Interviewer: The target is a bacterial DUF211 domain-containing protein: MDGQLNVRRVLLDVDLSMRGPTLTAVAAAIQSSPGVAACSITVTEIDTETIGTDVTIEGENMDYESIVEAIEKTGAVVHSLDHLATGDRLIESVLRRR

The starting design is a 78-residue minibinder: SGKGRRIFKQFSEEMQEVIDQVEDPKDKAFFKRIKAFAERNFSEADNEAAKEAMAQWAMHILEQMRERLARLQAEAAQ

Computed backbone of the complex, before any changes:
Amino acid sequence: MDGQLNVRRVLLDVDLSMRGPTLTAVAAAIQSSPGVAACSITVTEIDTETIGTDVTIEGENMDYESIVEAIEKTGAVVHSLDHLATGDRLIESVLRRR
Amino acid sequence: SGKGRRIFKQFSEEMQEVIDQVEDPKDKAFFKRIKAFAERNFSEADNEAAKEAMAQWAMHILEQMRERLARLQAEAAQ
Repeated sequence: MDGQLNVRRVLLDVDLSMRGPTLTAVAAAIQSSPGVAACSITVTEIDTETIGTDVTIEGENMDYESIVEAIEKTGAVVHSLDHLATGDRLIESVLRRR
Repeated sequence: SGKGRRIFKQFSEEMQEVIDQVEDPKDKAFFKRIKAFAERNFSEADNEAAKEAMAQWAMHILEQMRERLARLQAEAAQ
């Protein structure tokens, strides 16, 4: 299967129910997915029944569909893919403050 | 017990003080759900480092809930 995308980084918008999975359960599910080397979960919003998070995942040859499936099996909901980095070399950006 | 347990004890006590200041029953129930969620995250963490991380996360949540309480109190004073 030559020519597969080498998924190196994704940023996901993920909602957790307060009655659903813990942050560590979600992190464990992600880390078990093929190709995942690290993940970071940051709480961005607290609503009446949900916790909104930004989830950053890095690795080599990650399978995006498998990662989303793993997250959703915990009961969390993936709302969007906000960032995708692929390839043999990552494009580096200079972080700017305004 | 360990550092995570000491931090979480502080969270539990201070979050309860915040909850006790919330007047509206629906708002109070919301604050209680936040405390319960933090308790589950801490309880289900299965090692010392994970417990400390969950306790530190809970303290971050406490600060957000204090800010929310302040806004509710300001609205009630209008």

Where do they meet?

Designer: Binder helix 2 lies against target loop residues M18 to T22 and D47 to T48, and the nearby strand residues I46 and I51. Binder helix 3 covers the target's helical L23 and T24 and its strand residues V43 and I46. All structures and outcomes here are computed, not measured.

Interviewer: With that design as the parent sequence, how does R68K do?

Designer: It scores about level with the parent. This helix 3 arginine only grazes target I46, and lysine makes no lasting contact, so there seems to be little to lose.

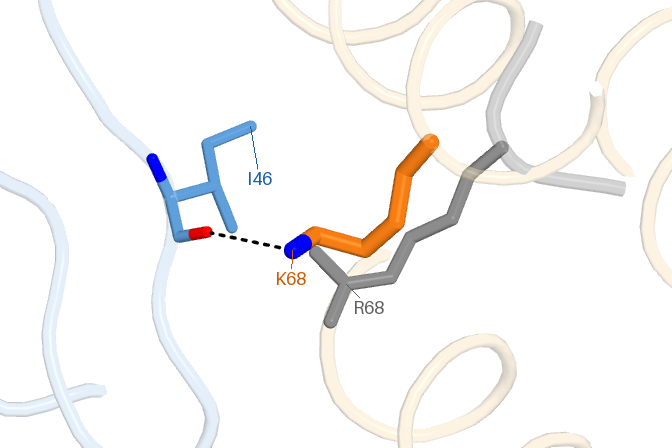
R68K near target I46, with the old side chain gray, the new one orange and target residues blue. Here and below, any dashes link polar atoms that lie close in one sampled model; the discussion ignores those that don't recur across predictions.

Interviewer: What about Q16M?

Designer: The score hardly moves. Binder Q16 sits in helix 1 without a steady target contact. The variant's pose is uncertain, so I cannot say what methionine does.

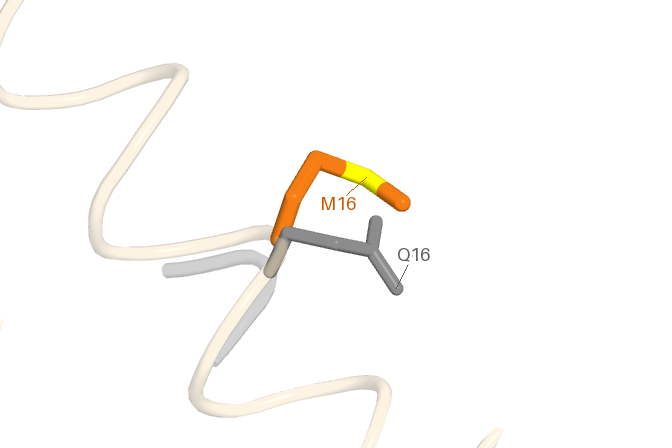
Q16M, with no target residue close enough to be drawn.

Interviewer: And E44D?

Designer: It scores much like the parent. Glutamate in helix 2 rests against target T22. The shorter aspartate keeps that contact and hydrogen bonds to target T22 and T24, but the added bonds bring no evident gain.

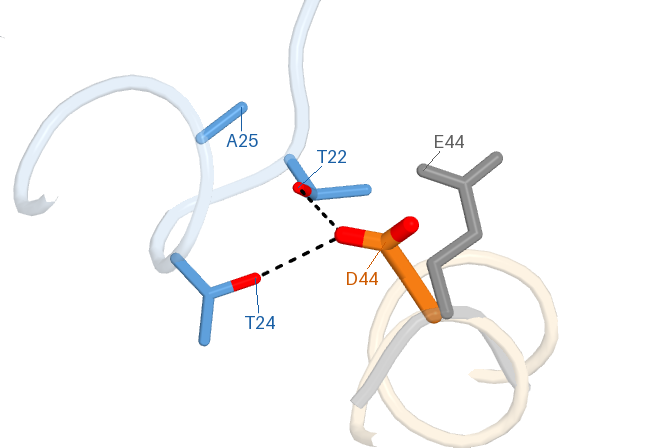
E44D beside target T22, T24 and A25.

Interviewer: What happens with F30Q?

Designer: There is no clear change. The helix 2 phenylalanine lies against target I46, D47 and T48. Glutamine still touches T48 and hydrogen bonds to the D47 backbone, which may offset the lost packing.

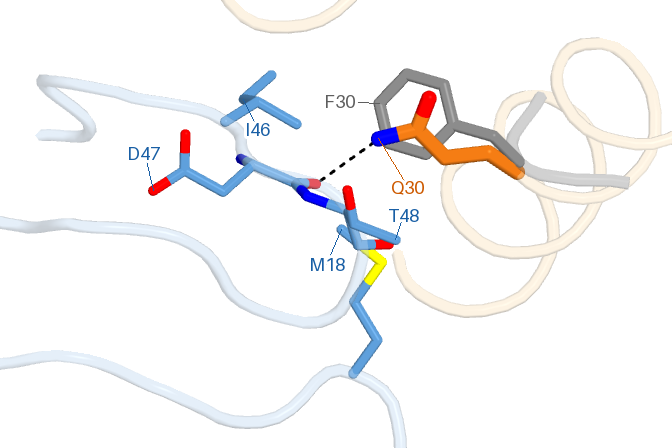
F30Q with target M18, I46, D47 and T48.

Interviewer: How does F30M/N41M compare?

Designer: It scores below the parent. Besides the ring at binder position 30, it removes the helix 2 asparagine that touches target T22 and hydrogen bonds to the backbone of target L23. Methionine cannot reproduce that bond, a plausible cause, but there is no reliable pose and neither replacement appears alone.

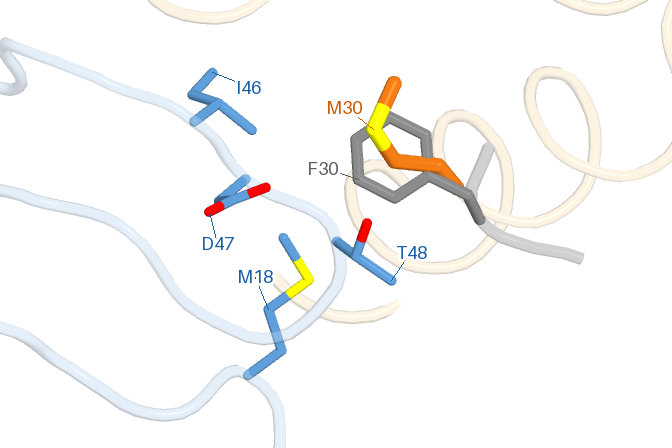
F30M with target M18, I46, D47 and T48.

Interviewer: And F30Q/N41K?

Designer: This variant also scores below the parent. Since F30Q alone is neutral, the evidence points to N41K. The pose is unresolved, but a long, charged lysine is probably a poor substitute for a neutral amide against the target L23 backbone.

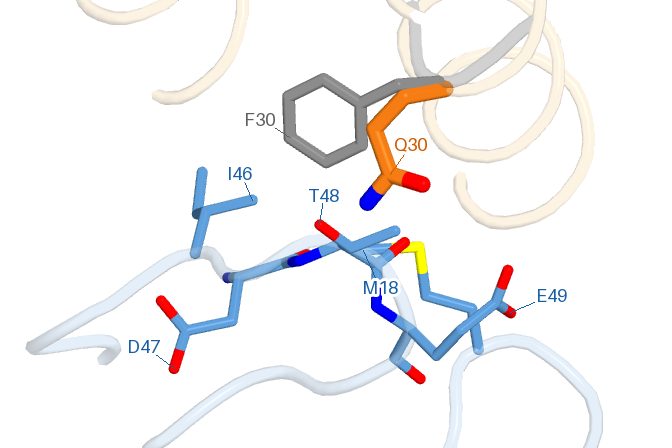
F30Q, laid onto the parent's pose, with target M18 and I46 to E49.

Interviewer: What does R33V do?

Designer: It puts the score below the parent's. From helix 2, the arginine hydrogen bonds to the backbone of target T48 and forms a salt bridge with target E49. The variant cannot be placed confidently, but a short, nonpolar valine can supply neither interaction, which likely explains the drop.

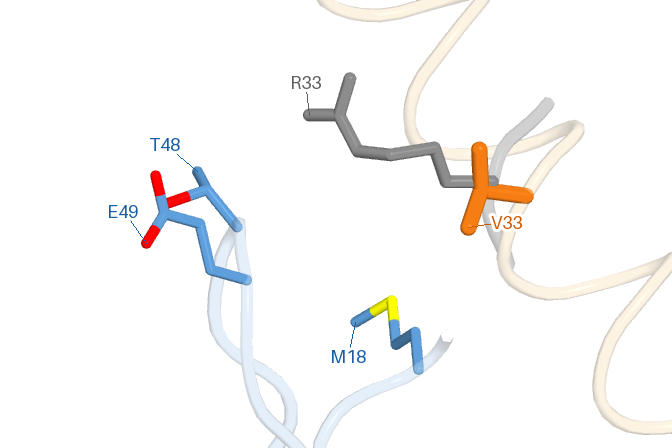
R33V with target M18, T48 and E49.

Interviewer: What about R33K/I34E?

Designer: The pair scores below the parent, with no dependable pose. Lysine keeps the charge but may miss arginine's bond to target T48. Binder I34, also in helix 2, nestles against target M18 and I46, where a glutamate would have to shed water without finding a polar partner. Either replacement, or both, could be responsible.

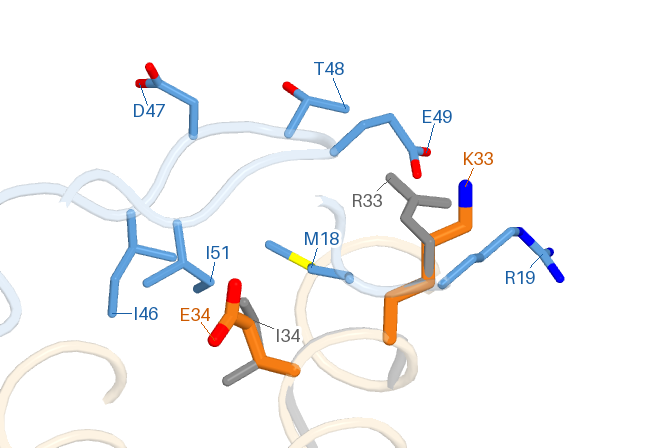
R33K/I34E, laid onto the parent's pose, with target residues including M18, I46, T48 and E49.

Interviewer: How does F30S/M65V fare?

Designer: It scores roughly even with the parent. Serine only brushes target D47 and T48, and valine in helix 3 loses methionine's faint contact with target I46. The ring at binder position 30 therefore looks dispensable, even without glutamine's hydrogen bond. A residue can touch the target without carrying the interface.

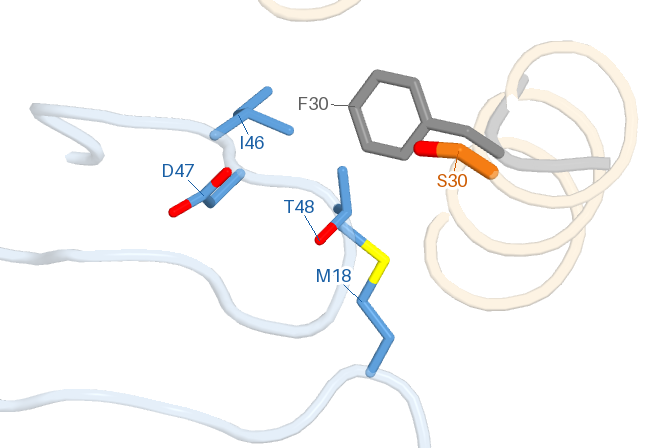
F30S with target M18, I46, D47 and T48.

Interviewer: And R40E?

Designer: That scores below the parent. This helix 2 arginine hydrogen bonds to the backbone at target M18 and G20. Glutamate's placement is uncertain, but it is shorter and cannot donate hydrogen bonds to backbone carbonyls, so the hold on that loop is probably lost.

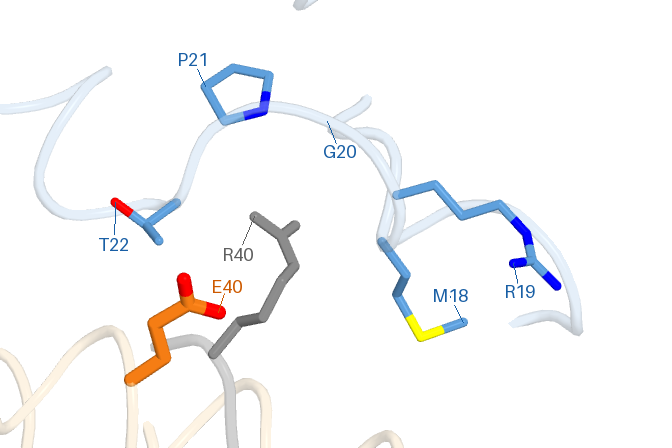
R40E beside target M18 to T22.

Interviewer: What comes of N41Q?

Designer: It is about tied with the parent. Glutamine keeps both the contact with target T22 and the hydrogen bond to the target L23 backbone. The site apparently accepts a little extra length when the amide remains.

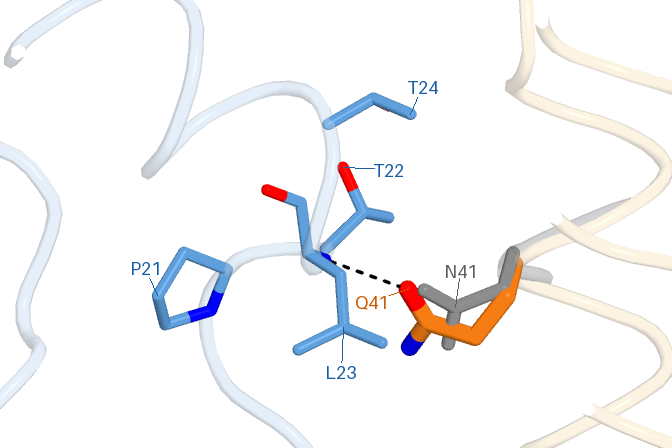
N41Q with target P21, T22, L23 and T24.

Interviewer: How about F37A?

Designer: The variant scores below the parent. This helix 2 ring sits against target M18 and I51, both nonpolar. No trustworthy pose emerges, but alanine's methyl group would presumably leave that patch poorly covered. Unlike binder F30, this phenylalanine appears to matter.

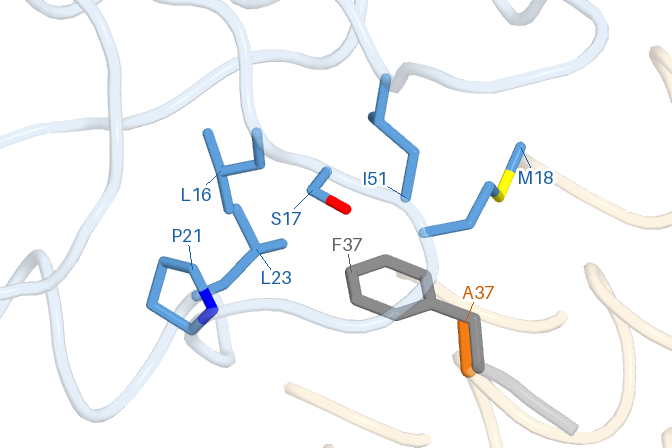
F37A with target residues including M18, P21, L23 and I51.

Interviewer: And I61E?

Designer: Its score falls below the parent's. The helix 3 isoleucine presses against target V43 and I46. The likely problem is a charge facing that hydrophobic strand surface, although the variant's geometry is too uncertain to show it.

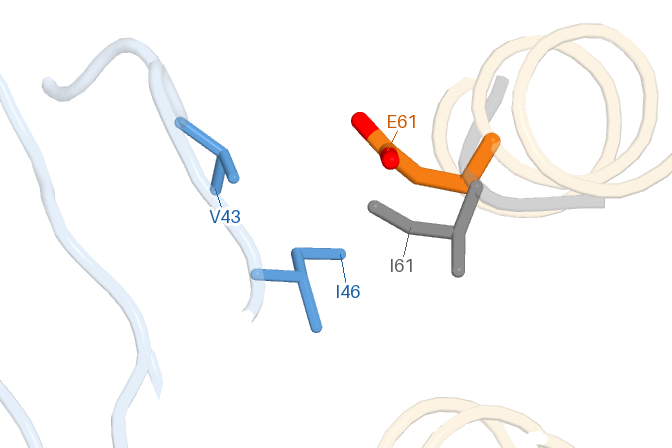
I61E with target V43 and I46.

Interviewer: What does N41F give?

Designer: A score below the parent's, and no settled pose. Phenylalanine cannot make asparagine's hydrogen bond to the target L23 backbone, and its bulk may crowd target T22. That fits a preference for an amide here.

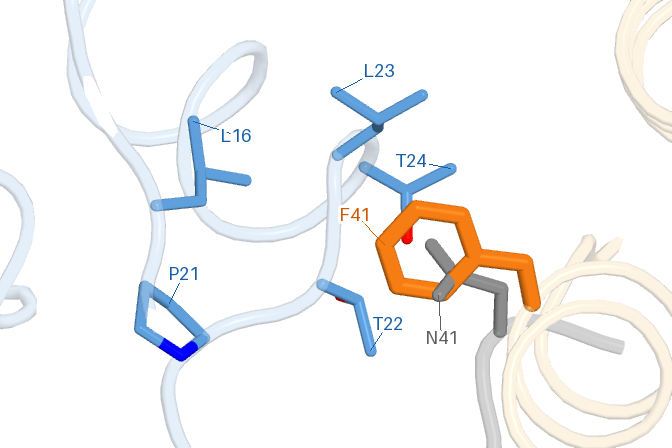
N41F with target L16 and P21 to T24.

Interviewer: How does D46P do?

Designer: It scores far above the parent, until now the unchanged starting design, and becomes the new parent sequence. Aspartate, in the binder loop between helices 2 and 3, has no stable target contact, whereas proline rests against target T24. Proline also restricts the backbone and removes a charge, so a better organized loop may contribute alongside the new contact.

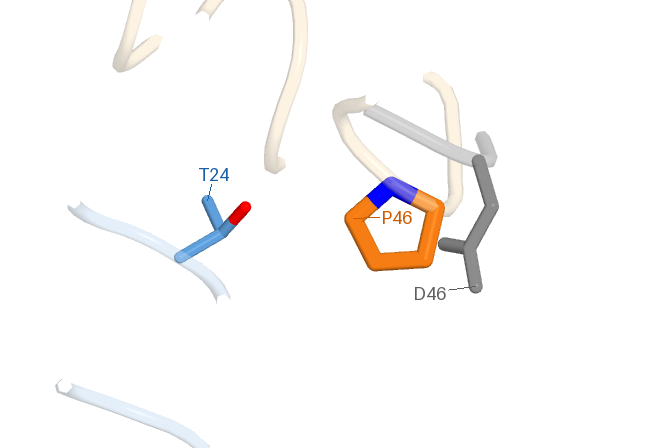
D46P beside target T24.

Interviewer: On that parent, what about N41L/M54Q?

Designer: It scores far below it. Leucine resembles asparagine in shape but cannot hydrogen bond to the target L23 backbone. Binder M54, in helix 3, lies against target L23 and T24, where polar glutamine may fit less well. The pose is unreliable, and the two effects cannot be separated.

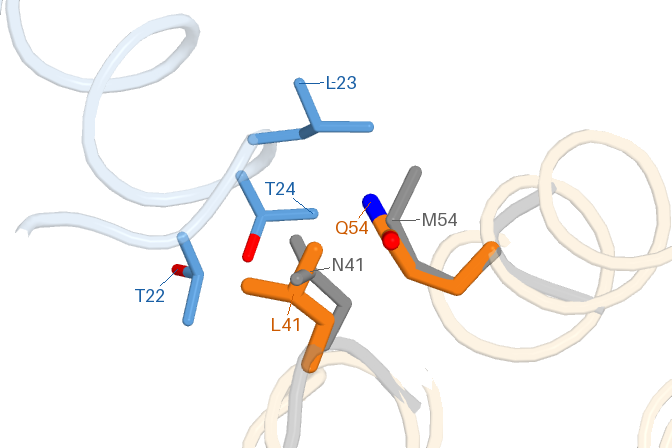
N41L/M54Q, laid onto the parent's pose, with target T22, L23 and T24.

Interviewer: And W57T/Q64M?

Designer: This scores far above the parent, and both helix 3 replacements join D46P in the parent sequence. Tryptophan covers target L23 and V43, which the smaller threonine only skims. Glutamine touches target I46, while methionine lies along both E45 and I46. Binder H60 also gains contact with target V43 and a hydrogen bond to its backbone.

Removing the bulky ring may let the helix settle against the strand, and methionine may suit that surface better than an amide. Neither replacement can take the credit alone.

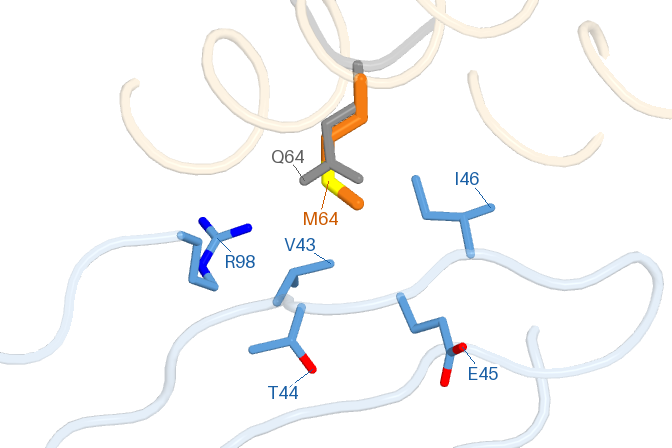
Q64M with target V43 to I46 and R98.

Interviewer: How does N41Q behave in this background?

Designer: It scores about the same as the parent, which keeps its asparagine. Glutamine again preserves the contact with target T22 and the bond to the target L23 backbone, so the two amides look interchangeable in both backgrounds.

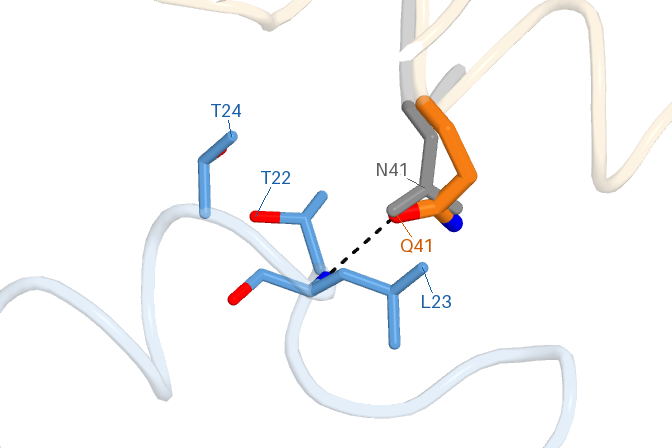
N41Q with target T22, L23 and T24.

Interviewer: Which design ranks highest overall?

Designer: The one carrying D46P/W57T/Q64M. It scores far above the start, and its interface is predicted with confidence. Its sequence is: SGKGRRIFKQFSEEMQEVIDQVEDPKDKAFFKRIKAFAERNFSEAPNEAAKEAMAQTAMHILEMMRERLARLQAEAAQ

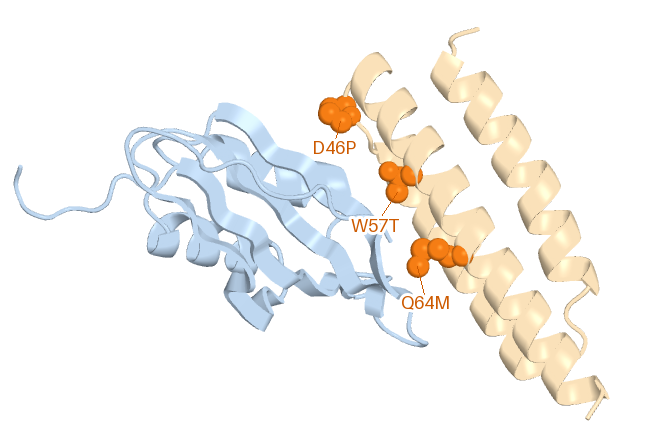
The whole final complex, with the target pale blue, the binder pale orange and the D46P/W57T/Q64M side chains as orange spheres.

Interviewer: What does this target want from a binder?

Designer: The predictions favor a hydrophobic center bordered by hydrogen bonds to the target's backbone. In the center, they favor substantial nonpolar side chains: binder F37 against target M18 and I51, and binder I61 against target V43 and I46. Binder I34 and M54 probably belong here too, though their evidence comes only from paired replacements.

Around that center, they favor arginine at binder positions 33 and 40, reaching the target backbone at T48 and at M18 and G20 respectively. At binder position 41, asparagine or glutamine supplies the bond to target L23.

The best predicted binding comes with proline at binder position 46, against target T24, plus threonine at 57 and methionine at 64 together, with binder H60 meeting the target strand. Binder positions 16, 30, 44, 65 and 68 tolerate at least some change in the starting background, although M65 and R68 engage target I46 more fully in the final design.

The predictions argue against putting glutamate at binder position 40 or 61, trimming F37 to alanine, exchanging R33 for valine, or giving up the amide at position 41.